User: The target is an FHA domain-containing protein from Halobacteriovorax.

Target sequence: MICFEITDSSTPYILGSHTYKGNILTIGHSNSCTLIDPKSENLEMSLSKDKLYIENLRAGYFYKVNGKKISGKKVIAKGDVVNFSNITFTVLEFSYNHIDPITDIDNLYKKRIEESPELEEILSLIEKEFIHLEKIKYDEK

Starting minibinder: MSSERRRIERAVERIISELKRLARISDLSPRERRAVARYVALNMSPVIEILAPNPPLFREVLAELR

The predicted pose of the binder on its target:
Amino acid sequence: MICFEITDSSTPYILGSHTYKGNILTIGHSNSCTLIDPKSENLEMSLSKDKLYIENLRAGYFYKVNGKKISGKKVIAKGDVVNFSNITFTVLEFSYNHIDPITDIDNLYKKRIEESPELEEILSLIEKEFIHLEKIKYDEK
Amino acid sequence: MSSERRRIERAVERIISELKRLARISDLSPRERRAVARYVALNMSPVIEILAPNPPLFREVLAELR
């Protein structure tokens, strides 16, 4: 999971918070990018173990992290401000995501309850009803 | 409560219909069963938000539907 906030861009529809579940995302003008900004050079963010990396995908391109000029691959962390091509963003949160999709669903479910505790009772009742419906089907066979 | 109850009844019917479709899947492990229920809840967020303020009414409508 990689979470960041785009605070400045000449492409206004990409402004705001973004959350991506994978361990690799790309931003830029290429149609294959995870987030497309037609006016931006291509960058890649990637997770390796507990570290978040950023890399310019155009050779010889310079960008800034916390005001420092960088070329190539750089480790970035929560709170870092990146000025890259057409966008400025702040790293909000990141964690290495397991490939197990069931674990991913469980994590999203828990996060939803943490954000909105009032949902816990309804979500629990829905889960119990699914278990009940599945049991009735099995007992009838 | 007539218009709000109808809104809740429609939301319950939509969720139950989806759960019944998914309950036809056989041989789910306990872990898989929980994930399916949670996936439905996550993907039907607007419906869940209609139901969340009144869990007792959800139970009442559910009992009427079976």

Expert: The structures and effects described here are computed predictions, and none has been verified by measurement.

User: Is p.Ala23Trp + p.Ile25Phe + p.Arg34His in the binder predicted to be neutral for binding?

Expert: No, detrimental, so the starting design remains the incumbent. There, Ala23 in the first helix touches target Leu133, the backbone of loop residue Ile25 hydrogen-bonds to target Lys137, and Arg34 in the second helix rests against target Glu127. The variant cannot be placed reliably. The new rings may crowd this region, but no single swap can be blamed.

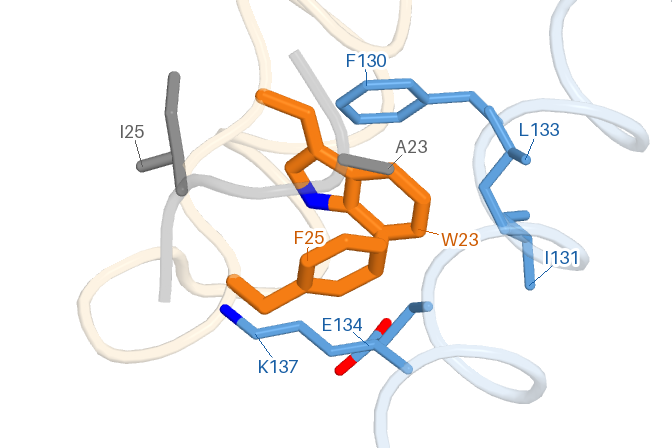
The swaps p.Ala23Trp + p.Ile25Phe near target Phe130, Leu133 and Lys137, with old side chains gray, new ones orange and target residues blue. Here and below, any dashes link polar atoms that lie close in one sampled model; a bond that most other predictions lack is treated as absent in the text.

User: Say we engineer in p.Ile25Arg + p.Ile48Val. Predicted gain, loss, or no real change?

Expert: Gain, and this becomes the incumbent. Arg25 keeps the hydrogen bond to target Lys137, which uses the backbone and so needs no particular side chain. Val48, in the second helix, is smaller than isoleucine but still makes hydrophobic contact with target Leu123. These unchanged partners leave the gain unexplained.

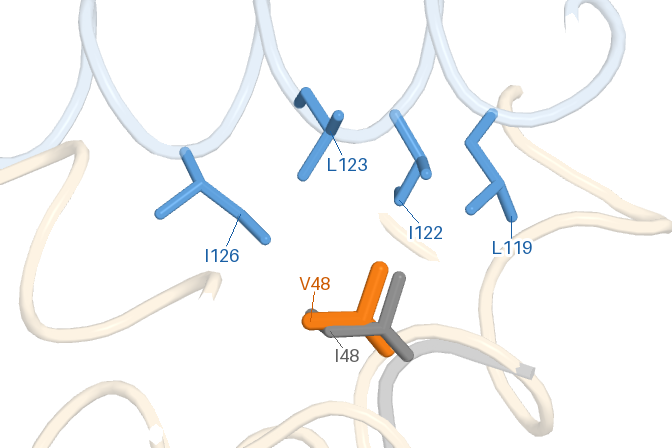
The swap p.Ile48Val beside target Leu119, Ile122, Leu123 and Ile126.

User: After p.Ile16Thr + p.Ala52Gly + p.Arg66Lys, does modelled binding go down?

Expert: Yes, it goes down, and the pose becomes uncertain. In the incumbent, Ile16 lies against target Glu129, Ala52 grazes target Leu119 and Ile122, and terminal Arg66 forms a salt bridge with Glu129 while touching target His132. Lysine keeps the charge, but threonine and glycine remove nonpolar surface and may loosen the binder's helices.

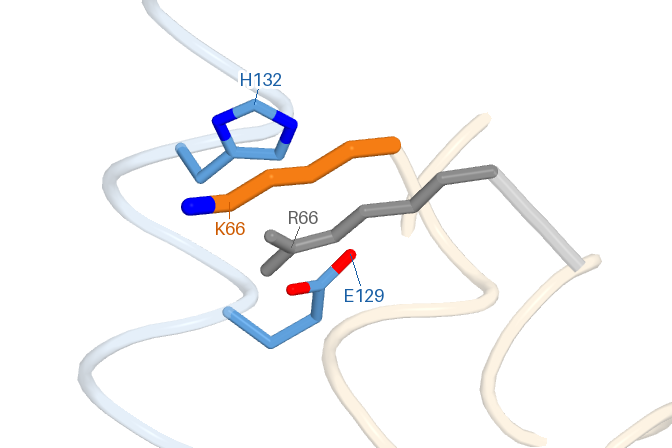
The swap p.Arg66Lys near target Glu129 and His132, with the variant laid onto the incumbent's pose.

User: Does p.Ala52Phe + p.Leu62Arg leave predicted binding unchanged?

Expert: No, it drops sharply, with no dependable pose. Ala52 ends the second helix close to target Glu118, Leu119 and Ile122, where a ring may not fit. Leu62, in the third helix, contacts target Glu129. Arginine could in principle pair with that acid, but nothing here shows that it does.

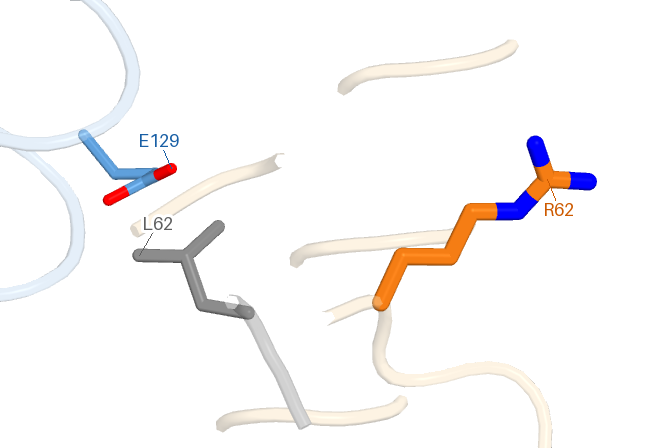
The swap p.Leu62Arg beside target Glu129.

User: Is binding expected to be tighter or looser after p.Ile15Met + p.Arg33His + p.Leu62Asn?

Expert: Looser, and the variant's placement is unclear. The incumbent sets Ile15 against target Ile126 and Leu62 against target Glu129, while Arg33 touches target Phe130 and forms a salt bridge with target Glu134. Histidine is shorter and mostly uncharged, and asparagine gives up hydrophobic bulk, but the swaps' effects cannot be separated.

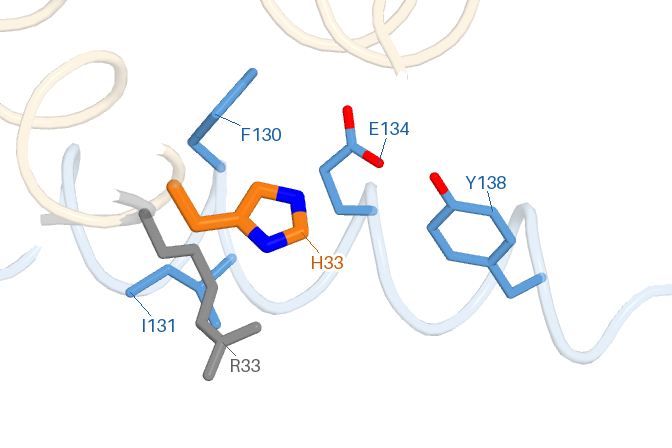
The swap p.Arg33His near target Phe130, Ile131 and Glu134.

User: Does p.Leu28Val + p.Ala52Asn + p.Arg59Lys strengthen or weaken the modelled complex?

Expert: Weakens it, leaving no trustworthy pose. Loop residue Leu28 has no stable target contact in the incumbent, and Arg59 pairs with target Glu121 while touching target Leu125. Glycine, phenylalanine and asparagine at binder position 52 have now all accompanied losses. A small helix-forming residue may suit that spot, though none of these swaps comes alone.

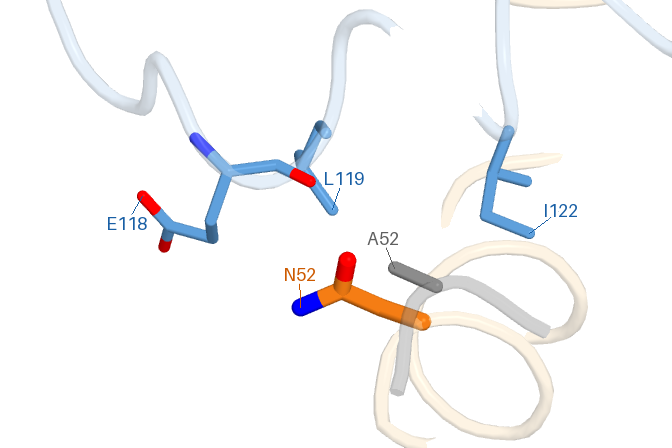
The swap p.Ala52Asn near target Glu118, Leu119 and Ile122.

User: Is p.Ala35Met + p.Pro55Lys neutral as far as predicted binding goes?

Expert: No, it's detrimental, and the new contacts are uncertain. Ala35 in the second helix sits against target Ile102, and Pro55, early in the third, against target Glu121. Methionine may be too long for the first spot, or losing proline's rigidity may outweigh any attraction between lysine and the acid.

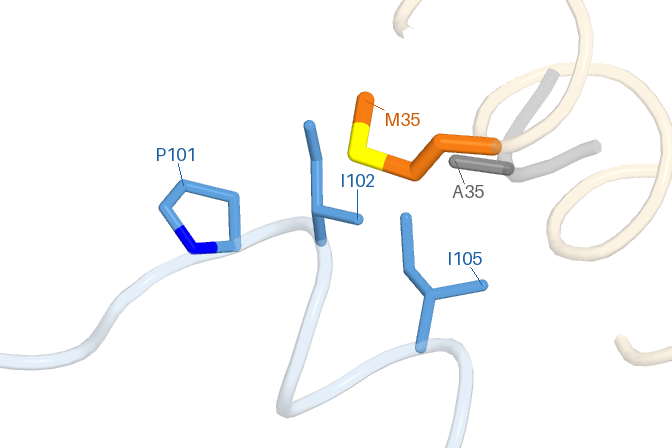
The swap p.Ala35Met near target Ile102 and Ile105, with the variant laid onto the incumbent's pose.

User: Suppose we introduce p.Ile16Leu + p.Arg59Glu + p.Leu62Val. Gain, loss, or no real change in computed binding?

Expert: No real change, so the incumbent stays. Leu16 and Val62 remain nonpolar and keep touching target Glu129. Glu59 loses the salt bridge to target Glu121 but still rests on target Leu125, which suggests that this charge pair is dispensable.

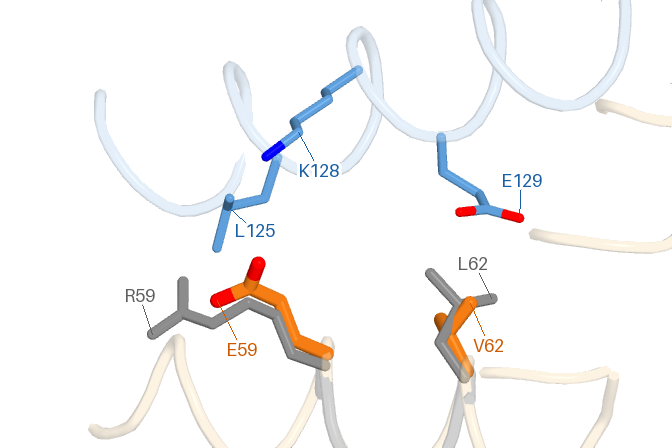
The swaps p.Arg59Glu + p.Leu62Val near target Leu125, Lys128 and Glu129, with the old binder laid onto the new pose.

User: With p.Glu32Val + p.Arg33Gln, does predicted binding fall?

Expert: No, it rises, and both swaps carry forward. Val32, early in the second helix, only brushes target Ile102, which the glutamate contacted more fully. Gln33 still touches target Phe130 and Glu134, but without the salt bridge. Removing an acid beside a hydrophobic residue might help, though the contacts offer no clear explanation.

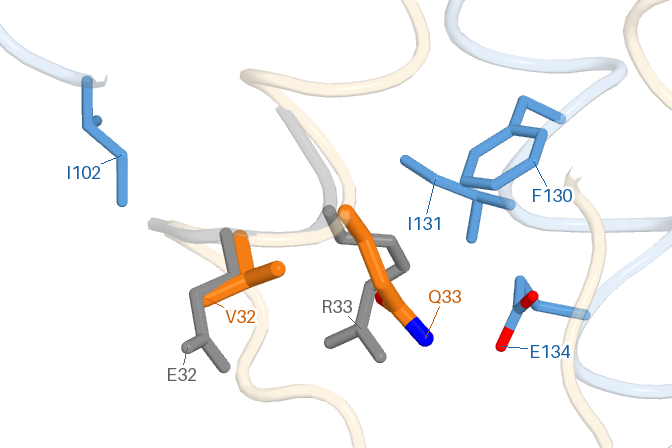
The swaps p.Glu32Val + p.Arg33Gln near target Ile102, Phe130 and Glu134.

User: Is binding expected to stay unchanged with p.Ala37Pro + p.Arg59Glu?

Expert: No, it goes up, giving a new incumbent. Pro37, within the second helix, adds target Ile126 to alanine's partners, Glu127 and Phe130. Glu59 again keeps target Leu125 and drops the salt bridge. Elsewhere, binder Leu42 reaches target Ile105, while binder Gln33 and Arg34 lose contacts. Proline tends to bend helices, so this one may be settling differently.

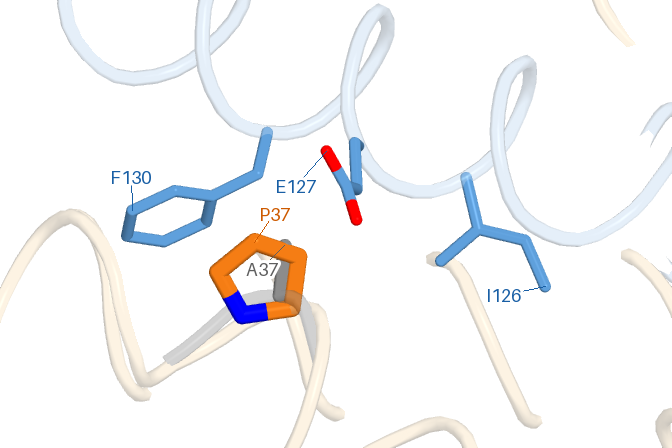
The swap p.Ala37Pro beside target Ile126, Glu127 and Phe130.

User: Tighter or looser predicted binding after p.Pro37Ala + p.Tyr39Leu + p.Ala41Leu?

Expert: Tighter, and all three carry forward. Ala41 hardly reached the target, whereas Leu41 presses against its Leu123 and Ile126, plausibly filling a hydrophobic gap. Leu39 keeps tyrosine's contact with target Ile105, and Ala37 retains only target Phe130. Binder Leu22, Gln33 and Arg34 also gain contact with Phe130, although binder Ile16 and Leu19 leave target Glu129 and binder Arg31 loses a hydrogen bond. The credit belongs to the combination.

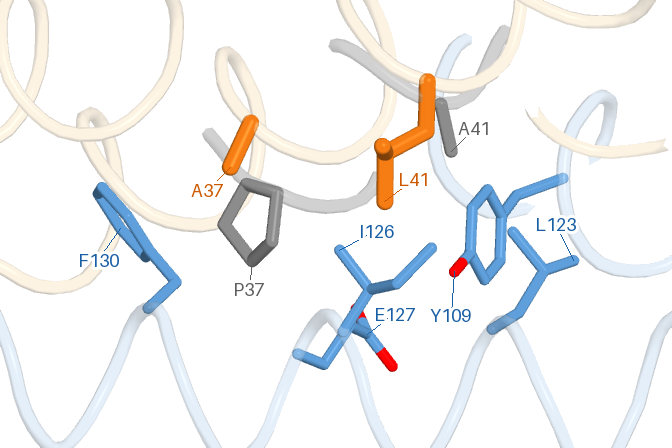
The swaps p.Pro37Ala + p.Ala41Leu near target Tyr109, Leu123, Ile126 and Phe130.

User: Would p.Leu41Thr + p.Phe58Lys be expected to strengthen or weaken the complex?

Expert: Weaken it greatly, with no reliable pose remaining. Leu41 covers target Leu123 and Ile126, and Phe58, in the third helix, covers target Ile122, Leu125 and Ile126. A small polar residue and a charged one are probably poor partners for this greasy patch.

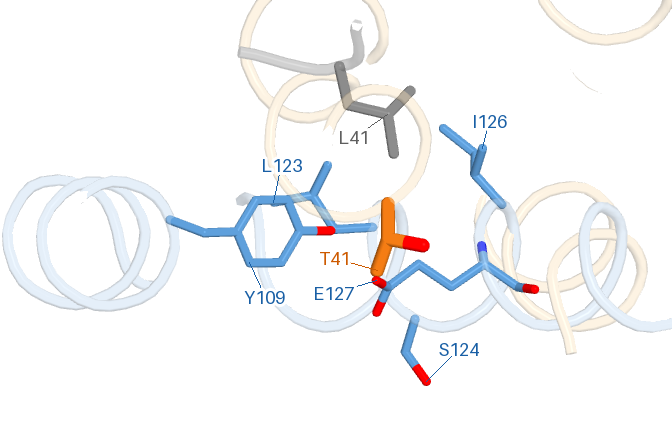
The swap p.Leu41Thr near target Tyr109, Leu123 and Ile126, with the variant laid onto the incumbent's pose.

User: Is p.Val12Ala + p.Ser45Arg a neutral change in the predictions?

Expert: No, it's severely detrimental, and the pose is doubtful. Ser45 in the second helix hydrogen-bonds to target Arg112, so arginine there would likely bring crowding and charge repulsion. Val12 has no lasting target contact, but shrinking it could disturb the binder's own core.

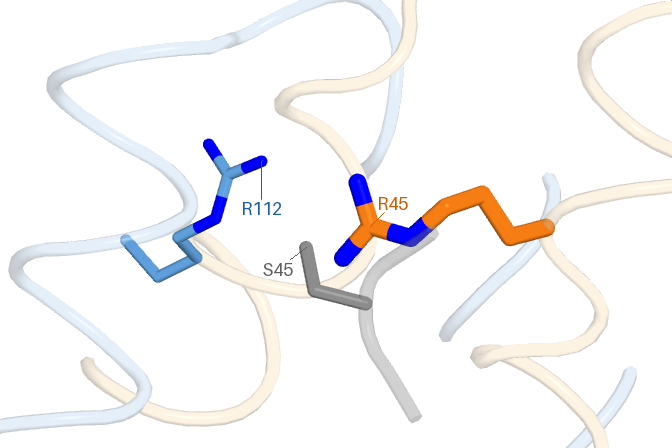
The swap p.Ser45Arg beside target Arg112, with the variant laid onto the incumbent's pose.

User: Say we make p.Glu49Asp + p.Leu62Val. Predicted gain, loss, or no real change?

Expert: A large loss. Glu49, in the second helix, forms a salt bridge with target Arg112, and Leu62 touches target Glu129. Neither replacement holds a stable target contact. Val62 was tolerated in an earlier combination, so suspicion falls on aspartate, which keeps the charge but may lack the reach.

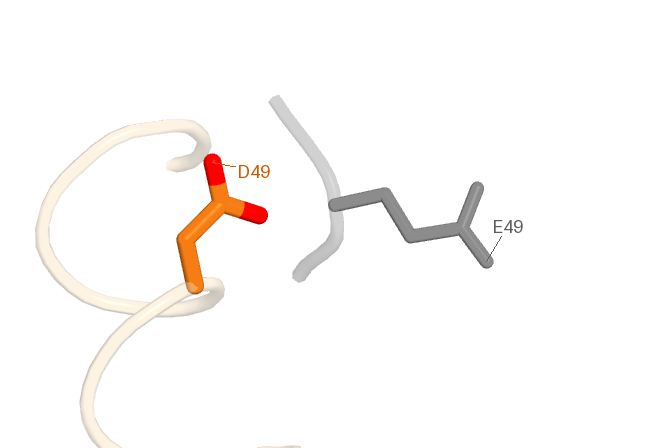
The swap p.Glu49Asp, with the old binder laid onto the new pose and no target residue close enough to draw.

User: Does computed binding go down after p.Ser3Pro + p.Arg14Ala + p.Gln33Arg?

Expert: No, it goes up, and this becomes the incumbent. Arg33 keeps contact with target Phe130 and restores the salt bridge to target Glu134, which binder Ala23 now touches too. Positions 3 and 14 in the first helix do not engage the target before or after. The bridge is a plausible contributor, but an earlier design improved while losing it, so its value may depend on context.

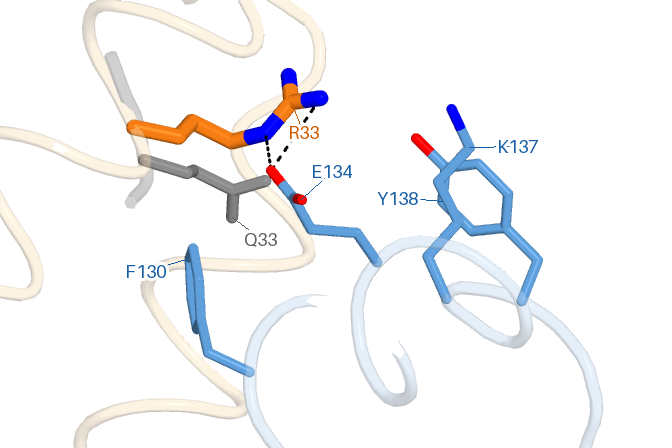
The swap p.Gln33Arg near target Phe130, Glu134 and Lys137.

User: Does p.Ala23Ser + p.Glu59Asp leave modelled binding unchanged?

Expert: Yes, essentially, and the incumbent stays. Ser23 is nearly as small as alanine and keeps target Phe130, Leu133 and Glu134 as partners. The shorter Asp59 scarcely reaches target Leu125. Binder Val48, Pro55 and Phe58 pick up contacts, with no clear net benefit.

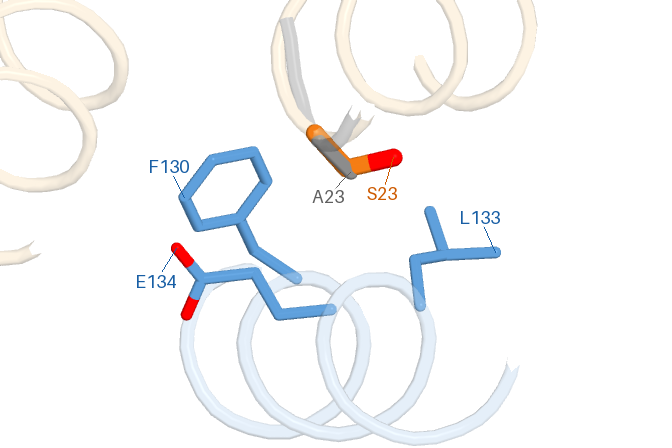
The swap p.Ala23Ser beside target Phe130, Leu133 and Glu134.

User: Tighter or looser binding in the predictions after p.Ala23Tyr + p.Pro30Asn?

Expert: Much looser. Tyr23 keeps target Leu133 and Glu134 and reaches target Lys137, but loses target Phe130. Asn30, in the second helix, only skims Glu134, as proline did. With serine tolerated and both tryptophan and tyrosine accompanying losses, binder position 23 seems to need a small side chain, though losing the proline may also matter.

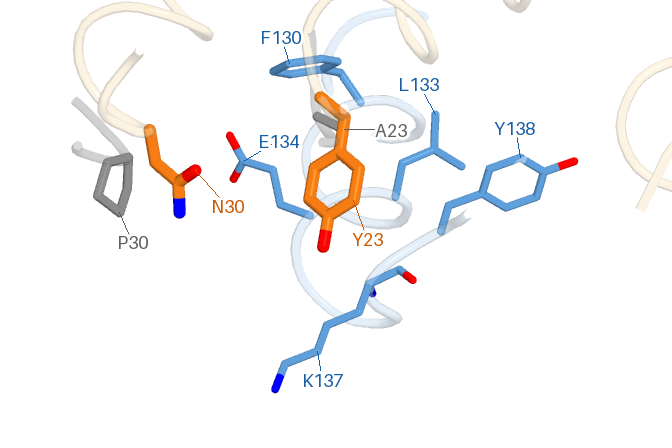
The swaps p.Ala23Tyr + p.Pro30Asn near target Phe130, Leu133, Glu134 and Lys137.

User: Which design is best overall?

Expert: The incumbent from the p.Ser3Pro + p.Arg14Ala + p.Gln33Arg trial, which has a confidently modelled interface and far better predicted binding than the start. Its net changes are p.Ser3Pro + p.Arg14Ala + p.Ile25Arg + p.Glu32Val + p.Tyr39Leu + p.Ala41Leu + p.Ile48Val + p.Arg59Glu.

Final sequence: MSPERRRIERAVEAIISELKRLARRSDLSPRVRRAVARLVLLNMSPVVEILAPNPPLFEEVLAELR

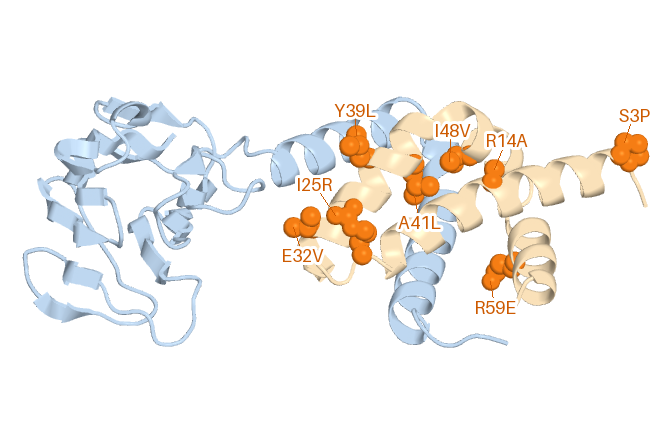
The whole final complex, with the target pale blue, the binder pale orange and side chains that differ from the start as orange spheres.

User: What does this target want from a binder?

Expert: The predictions favor hydrophobic coverage of its helical surface. Binder Ile15, Leu41, Val48, Leu51 and Phe58 cover the patch formed by target Ile122, Leu123, Leu125 and Ile126. Binder Leu19, Leu22, Ala23 and Ala37 surround target Phe130, while binder Ala35, Leu39 and Leu42 meet target Ile102, Ile105, Leu108 and Tyr109.

They also favor matching polar partners: binder Ser45 and the long acid Glu49 for target Arg112, Arg38 for target Asp106 and Glu127, Arg33 and Arg34 for target Glu134, and Arg66 for target Glu129. Binder position 59 needs no positive charge.

Since every trial combines swaps, the warnings are inferences. The predictions disfavor large rings at binder position 23, replacing Ala52, polar or charged residues at 41 and 58, a bulky positive residue at 45, and a shorter acid at 49.